# A nanobody against a gamma carbonic anhydrase family protein

The starting design is a 118-residue nanobody that rests its CDR2 and CDR3 loops on the strands and loops of a gamma carbonic anhydrase family protein. Every structure and outcome here comes from a model, and none has been checked by experiment.

Target: MIREFKGKKPVVSDRAFIDDSAVIMGNVIVEENASIWPHAVVRADDAKIIIKEGAAILDKAFIEAPKEVIIGKGSIISHGAIIHGSVIEENVLVGIGAIVLEVNVGKNSIVAAGAVVTRDVEEGSMVAGVPAKKIRDASKEEIEKTKAMAKELLEKAKYLRKEY

Starting nanobody: EVQLQASGGGLVQPGGSLRLSCAASGIDVGINVMSWYRQAPGKQREVVATIVIFGITKYQDSVEGRFTISRDMAKNTVYLQMNSLKPEDTAVYFCNAIDLRNNKEEYWGQGTQVTVSS

Here is the predicted structure of the unmutated complex.
Amino acid sequence: MIREFKGKKPVVSDRAFIDDSAVIMGNVIVEENASIWPHAVVRADDAKIIIKEGAAILDKAFIEAPKEVIIGKGSIISHGAIIHGSVIEENVLVGIGAIVLEVNVGKNSIVAAGAVVTRDVEEGSMVAGVPAKKIRDASKEEIEKTKAMAKELLEKAKYLRKEY
Amino acid sequence: EVQLQASGGGLVQPGGSLRLSCAASGIDVGINVMSWYRQAPGKQREVVATIVIFGITKYQDSVEGRFTISRDMAKNTVYLQMNSLKPEDTAVYFCNAIDLRNNKEEYWGQGTQVTVSS
Repeated sequence: MIREFKGKKPVVSDRAFIDDSAVIMGNVIVEENASIWPHAVVRADDAKIIIKEGAAILDKAFIEAPKEVIIGKGSIISHGAIIHGSVIEENVLVGIGAIVLEVNVGKNSIVAAGAVVTRDVEEGSMVAGVPAKKIRDASKEEIEKTKAMAKELLEKAKYLRKEY
Repeated sequence: EVQLQASGGGLVQPGGSLRLSCAASGIDVGINVMSWYRQAPGKQREVVATIVIFGITKYQDSVEGRFTISRDMAKNTVYLQMNSLKPEDTAVYFCNAIDLRNNKEEYWGQGTQVTVSS
């Protein structure tokens, strides 16, 4: 469901996949090959949200923009995660149920499941906990796994896009 | 100026209950990150419960199911309801706030003592 808010309507690429149960509201840009999965909510009531090429917003994730949100190229916002006023750079995996609060998450980083992120995350970092702290660098294998997951999600989205 | 005033501690028998209160001024408990920490004698201070936007809560494993963090936005107050208290819950409890709009500045209340003994 795509909804206008205060005279601003989402601008969605005709090559993006958006499930019928997802809610996209306000000043939202969804670029090509991005995907928004069942029951996700992307609500831009204050500032702009940009979902960059190939990014995936998985089931029941919530994105709100008290300030500008960017979900970087190929990044994955996993099931039930919350992005609040944050910049997620490219090739980031935000784990299941993680909460990211008004920070920058550097490229190739991993936010562990259930983490509450209140500080900026240096690129190539693995962060975990409440509040989240860097526990190590992301491994090469983990960085490549994120890319492989994004590619798999894109292939599934391409299969389903013919219905839009 | 941000101020956090914690209260409600005391002496209680094992299995008992206490409710801690943290009255906040200068910071909105509804939109910032509010936590309860505790520090037992000789131990490091540890997070016990956190409440964030939309009323989402997180708990340390050892207290999950026994403790409940909540807030009253009209009173700008955060609570920690502690049930089924155990001697290992004995600690000084601290209210903590992270101000998301002021460079993630962190604020601490003064502690309130909780003692669980037979």

Numbering is sequential along each chain, with no antibody scheme. The binder's CDR2 covers a mostly hydrophobic patch that includes the target's Phe62, Ile99, Leu101, Val116 and Val130, while CDR3 reaches the target's Glu102, Thr118 and Arg119. Each step changes the working design, the best binder so far.

## The CDR3 loop

The binder's Arg101 packs against the target's Glu102 and forms a salt bridge with it. Could changing arginine 101 to lysine weaken the predicted interaction? Unlikely; it should stay similar. Lysine keeps the salt bridge, suggesting that either positive side chain serves. The working design retains arginine.

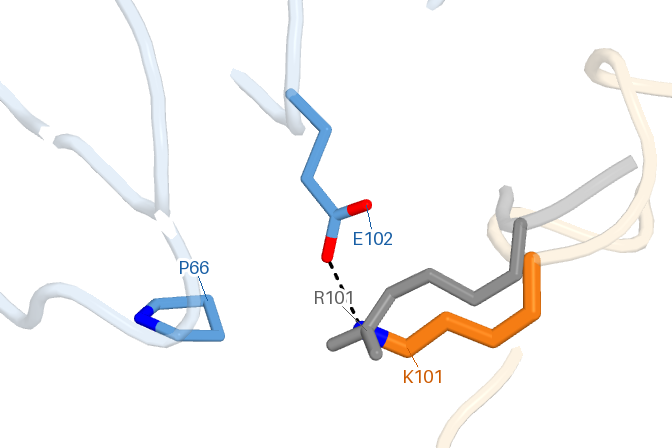
Arginine 101 to lysine near the target's Pro66 and Glu102, with the old side chain gray, the new one orange and target residues blue. Only one of the repeated predictions is pictured each time, with dashes for its possible hydrogen bonds; the description keeps to bonds found in a majority of the models.

Does changing arginine 101 to methionine, at that same salt bridge, leave binding unchanged? No, predicted binding drops sharply, and the model cannot place the binder reliably. Methionine is long but uncharged, so the missing charge is the likely cause.

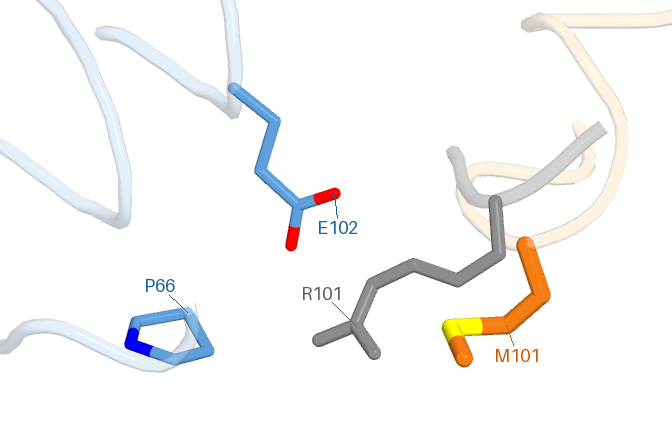
Arginine 101 to methionine beside the target's Pro66 and Glu102.

Next door, the binder's Leu100 rests on the target's Leu101. What would you expect from leucine 100 to isoleucine? Expect stronger binding, probably. Isoleucine touches both Leu101 and Glu102 of the target, although the binder's Lys104 stops packing on Glu102. Branching nearer the backbone may suit this spot. Ile100 joins the working design.

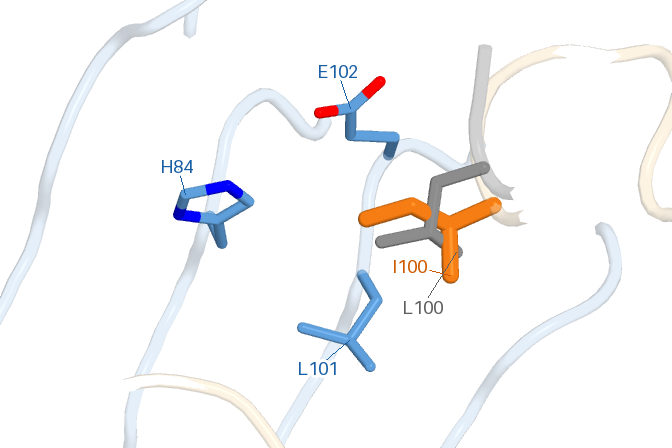
Leucine 100 to isoleucine with the target's His84, Leu101 and Glu102.

## Across CDR2 and CDR3

In CDR2, Lys58 lies against the target's Val116 and Val130 and hydrogen-bonds to its Gly97 backbone. Could lysine 58 to arginine weaken the modelled interaction? Probably not; it should hold about level. Arginine adds a backbone bond to the target's Gly114 but gives up Val116, perhaps an even trade. Lysine stays.

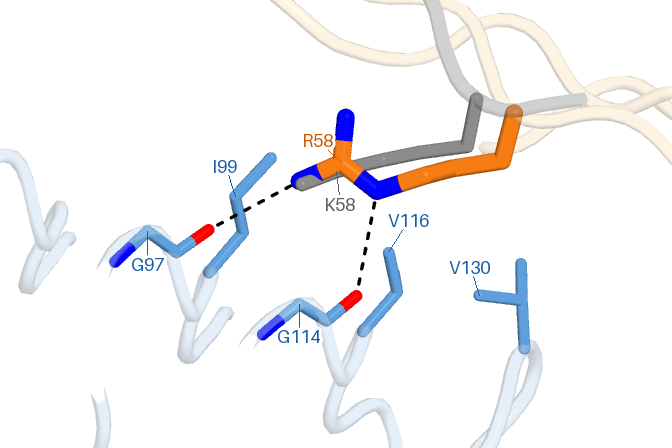
Lysine 58 to arginine among the target's Gly97, Ile99, Gly114, Val116 and Val130.

In CDR3, Lys104 hydrogen-bonds to the target's backbone at Leu101 and Glu102, touches Thr118, and bonds to Arg119 through its own backbone. Does changing lysine 104 to phenylalanine, along with the salt-bridging arginine 101 to tyrosine, leave binding unchanged? No, computed binding falls steeply, with no dependable pose. Two positive charges vanish together, so the blame cannot be divided.

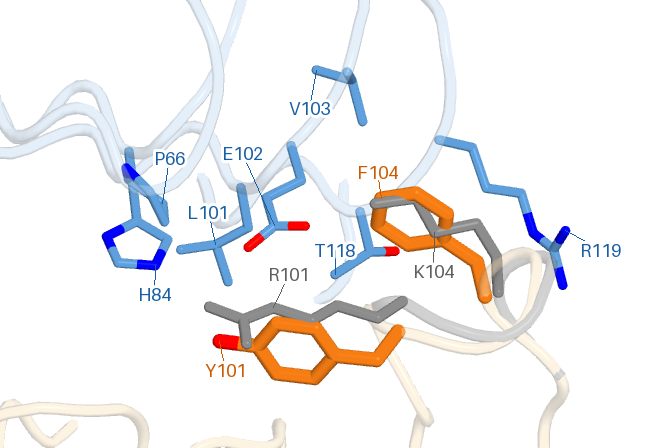
Arginine 101 to tyrosine and lysine 104 to phenylalanine, laid onto the earlier pose near the target's Leu101, Glu102, Thr118 and Arg119.

The binder's Phe54 meets the target's Phe62, and its Ile98 meets Thr118 and Pro131. What should follow from phenylalanine 54 to glycine plus isoleucine 98 to leucine? Expect weaker binding, most likely. Glycine makes no lasting contact, and leucine keeps only Thr118. The binder's Ile53 also leaves the target's Leu101, while Lys58 gains Ile99. Lost packing is a plausible reason, though either substitution could be responsible.

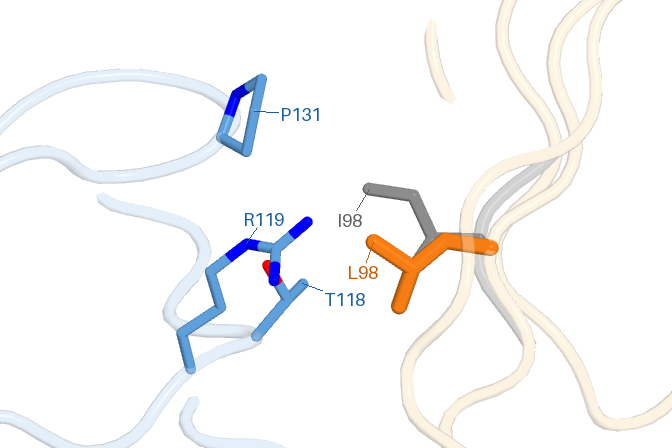
Isoleucine 98 to leucine with the target's Thr118, Arg119 and Pro131.

## The hydrophobic patch

The binder's Val52 only grazes the target's Ile99 and Val116. Could valine 52 to alanine weaken the interaction? Yes, it is predicted to weaken it greatly, leaving no trustworthy pose. Such light contacts hardly explain this; valine may help hold CDR2 in shape.

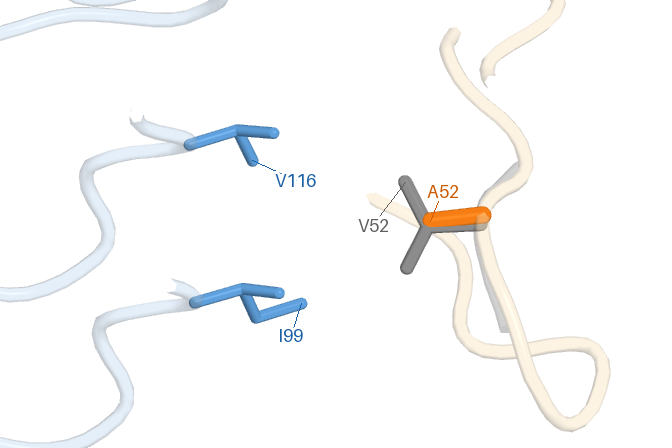
Valine 52 to alanine near the target's Ile99 and Val116.

Does enlarging that lightly touching residue, valine 52 to leucine, leave binding unchanged? No, modelled binding goes down. Leucine packs more fully on the target's Ile99 and Val116, so more contact is no guarantee of improvement. With alanine also worse, the position seems to favor valine's size and shape.

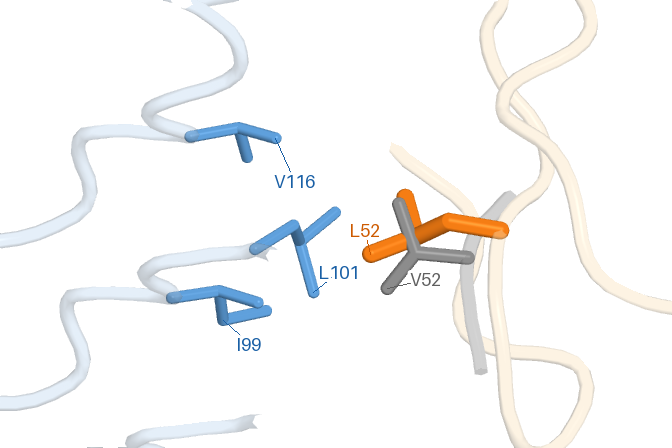
Valine 52 to leucine with the target's Ile99, Leu101 and Val116.

## Glu102 and the target's exposed backbone

Return to the binder's Arg101, paired with the target's Glu102. What would you expect from arginine 101 to leucine? Expect far weaker binding, as the model finds no convincing pose. Like methionine, leucine offers the carboxylate no partner, which again points to charge.

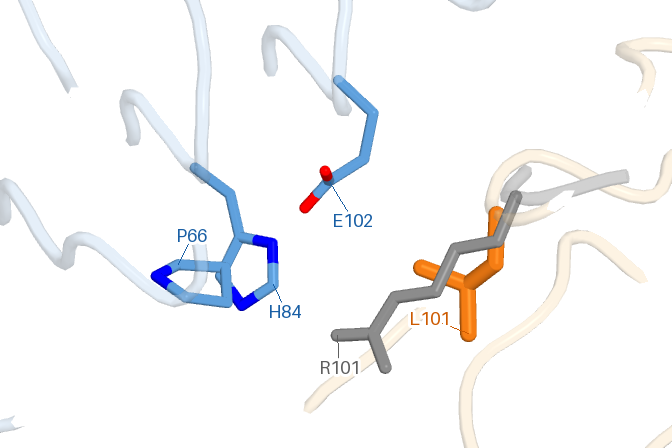
Arginine 101 to leucine near the target's Pro66, His84 and Glu102.

The binder's Phe54 sits on the target's Phe62, while Lys104 bonds to the target's backbone. Could phenylalanine 54 to leucine with lysine 104 to phenylalanine weaken the interaction? Yes, the predicted loss is large and the placement uncertain. Phenylalanine cannot donate lysine's side-chain hydrogen bonds, but losing the ring at 54 may matter too.

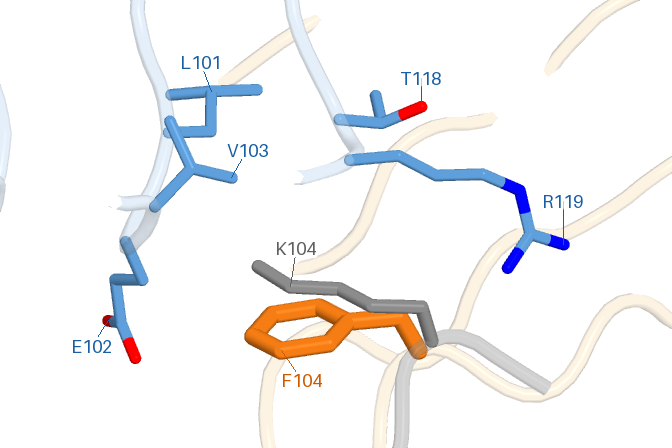
Lysine 104 to phenylalanine, laid onto the earlier pose beside the target's Leu101, Glu102, Thr118 and Arg119.

The binder's Lys58 spans the target's Val116, Val130 and Gly97 backbone. Does lysine 58 to glycine leave binding unchanged? No, computed binding collapses, and no pose is credible. Since arginine is tolerated, this site probably needs a long side chain with a polar tip, though glycine could also loosen the binder itself.

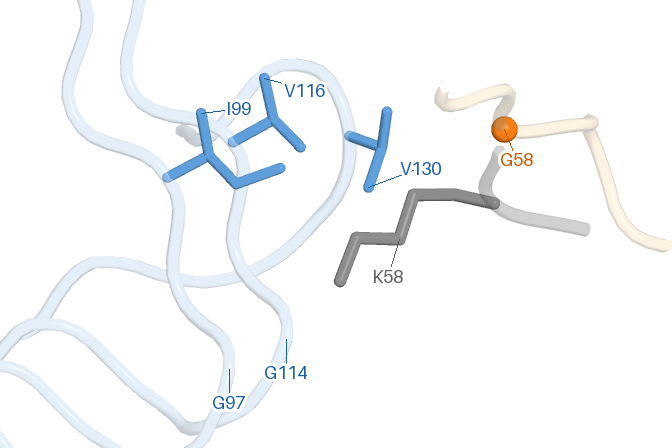
Lysine 58 to glycine among the target's Gly97, Val116 and Val130.

## The Phe62 and Thr118 sides

Consider again the binder's Phe54, on the target's Phe62, and Ile98, on Thr118 and Pro131. What would you expect from phenylalanine 54 to histidine with isoleucine 98 to aspartate? Expect binding to strengthen. Histidine keeps Phe62 and hydrogen-bonds to the target's Glu64. Aspartate hydrogen-bonds to Thr118 and forms a salt bridge with Arg119. The binder's Ile100 and Lys104 also gain contacts with Thr118 and its backbone, respectively. Matching nearby polar groups probably helps, though neither substitution can claim the gain alone. Both enter the working design.

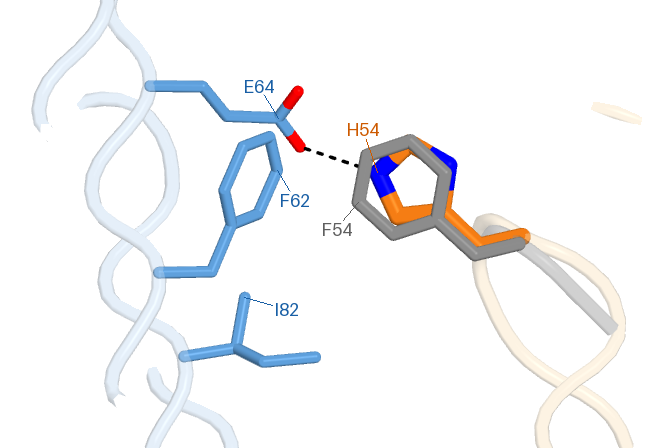
Phenylalanine 54 to histidine with the target's Phe62, Glu64 and Ile82.

The binder's Ile100 now packs on the target's Leu101 and Thr118, and Arg101 still pairs with Glu102. Could isoleucine 100 to asparagine with arginine 101 to lysine weaken the interaction? Yes, it likely weakens it a great deal. The salt bridge survives, and asparagine keeps Thr118, but it swaps packing on Leu101 for a backbone bond. Elsewhere in the binder, Lys104 loses its bonds to Leu101 and Glu102, His54 leaves Phe62, and Lys58 bonds to Gly97. Lysine at 101 was tolerated earlier, so suspicion falls on asparagine.

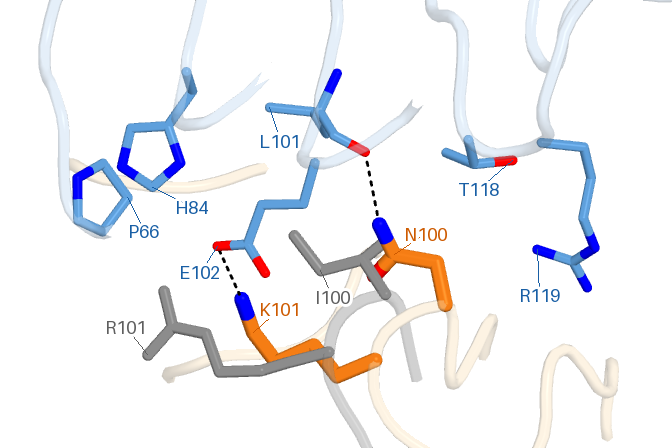
Isoleucine 100 to asparagine and arginine 101 to lysine with the target's Leu101, Glu102 and Thr118.

CDR2's Ile56 touches the target's Ile99, and CDR3's Lys104 bonds to the target's backbone at Leu101, Glu102 and Thr118. Does isoleucine 56 to leucine with lysine 104 to leucine leave binding unchanged? No, predicted binding plunges, without a reliable pose. Losing lysine's hydrogen bonds is the likelier cause, but the pair does not prove it.

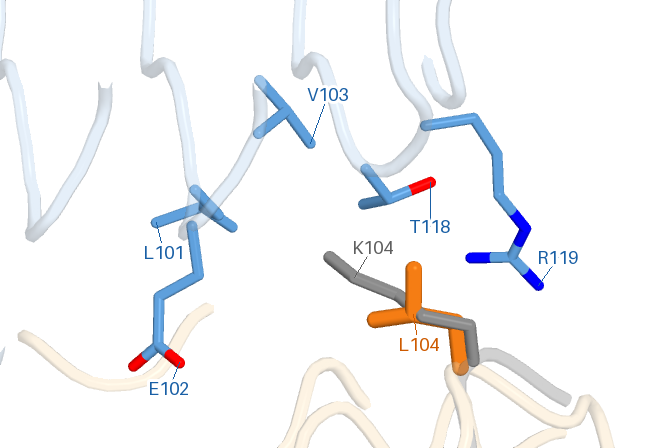
Lysine 104 to leucine, laid onto the earlier pose near the target's Leu101, Glu102, Thr118 and Arg119.

## Around the target's Ile99 and Leu101

CDR1's Val33 brushes the target's Leu101 and Thr118, and CDR2's Ile53 packs on His84 and Leu101. What should follow from valine 33 to leucine with isoleucine 53 to phenylalanine? Expect much weaker binding. Leucine still touches only lightly, now also at Val116, and phenylalanine keeps both partners. The binder's Lys58 gains Gly97 and Ile99, but His54 loses Phe62. Added bulk may shift the binder, though the contacts scarcely explain so large a drop.

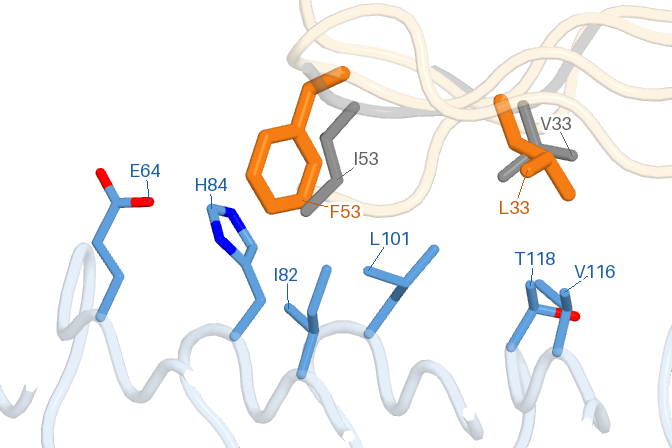
Valine 33 to leucine and isoleucine 53 to phenylalanine with the target's His84, Leu101, Val116 and Thr118.

The binder's Ile56 rests on the target's Ile99. Could isoleucine 56 to valine weaken the modelled interaction? Unlikely; it should remain much the same. Valine still reaches Ile99, so the extra carbon appears dispensable. The working design keeps isoleucine.

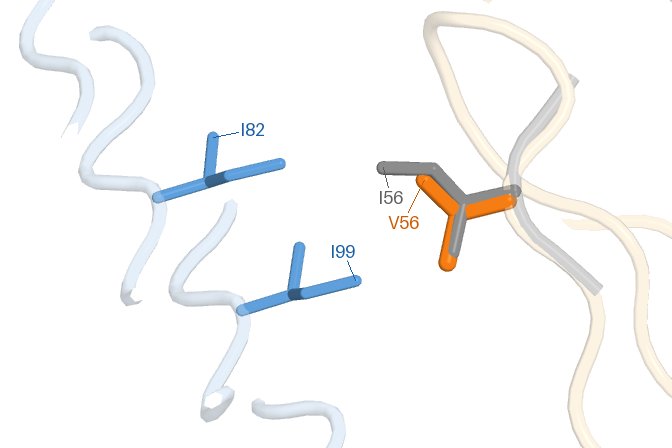
Isoleucine 56 to valine near the target's Ile82 and Ile99.

The binder's Val52 skims the target's Ile99 and Val116, and Arg101 pairs with Glu102. Does valine 52 to isoleucine with arginine 101 to glutamine leave binding unchanged? No, computed binding falls a long way. Isoleucine packs on Ile99, glutamine offers Glu102 only a hydrogen bond, and His54 loses Phe62. Earlier steps show both positions to be sensitive, so either could contribute.

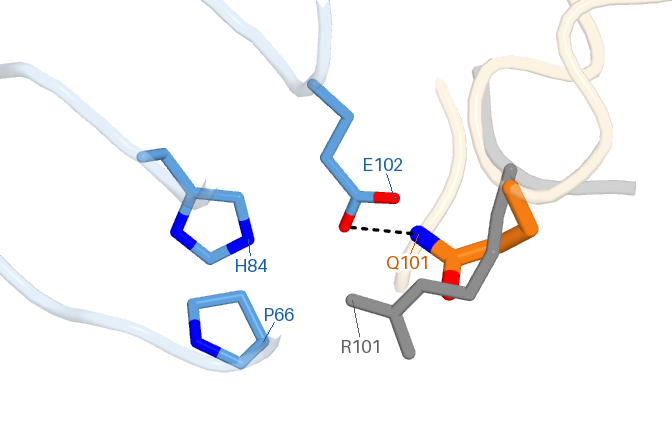
Arginine 101 to glutamine with the target's Pro66, His84 and Glu102.

## The whole interface

The best design carries phenylalanine 54 to histidine, isoleucine 98 to aspartate and leucine 100 to isoleucine. It is predicted to bind far better than the start, with a confidently modelled interface.

Final nanobody: EVQLQASGGGLVQPGGSLRLSCAASGIDVGINVMSWYRQAPGKQREVVATIVIHGITKYQDSVEGRFTISRDMAKNTVYLQMNSLKPEDTAVYFCNADDIRNNKEEYWGQGTQVTVSS

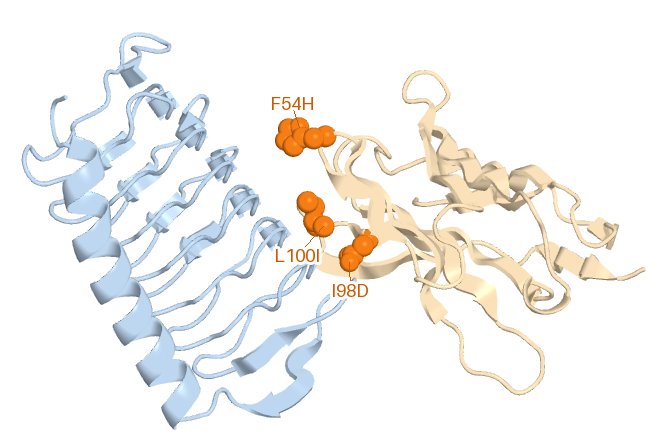
The final complex, with the target pale blue, the binder pale orange and side chains that differ from the start as orange spheres.

The predictions favor a closely fitted hydrophobic center: valine at binder position 52, isoleucine at 53 and 100 against the target's Leu101, and isoleucine or valine at 56 against its Ile99. Around that center, they favor a positive charge at 101 for the target's Glu102, lysine or arginine at 58 over its Val130, and lysine at 104 for its exposed backbone, although 104 is never changed alone. As a pair, His54 and Asp98 suit the target's Glu64 and Arg119. The predictions argue against neutral replacements at 101 or 104, glycine at 58 and resizing Val52, and, less certainly, against a polar residue at 100 or extra bulk at 33 and 53.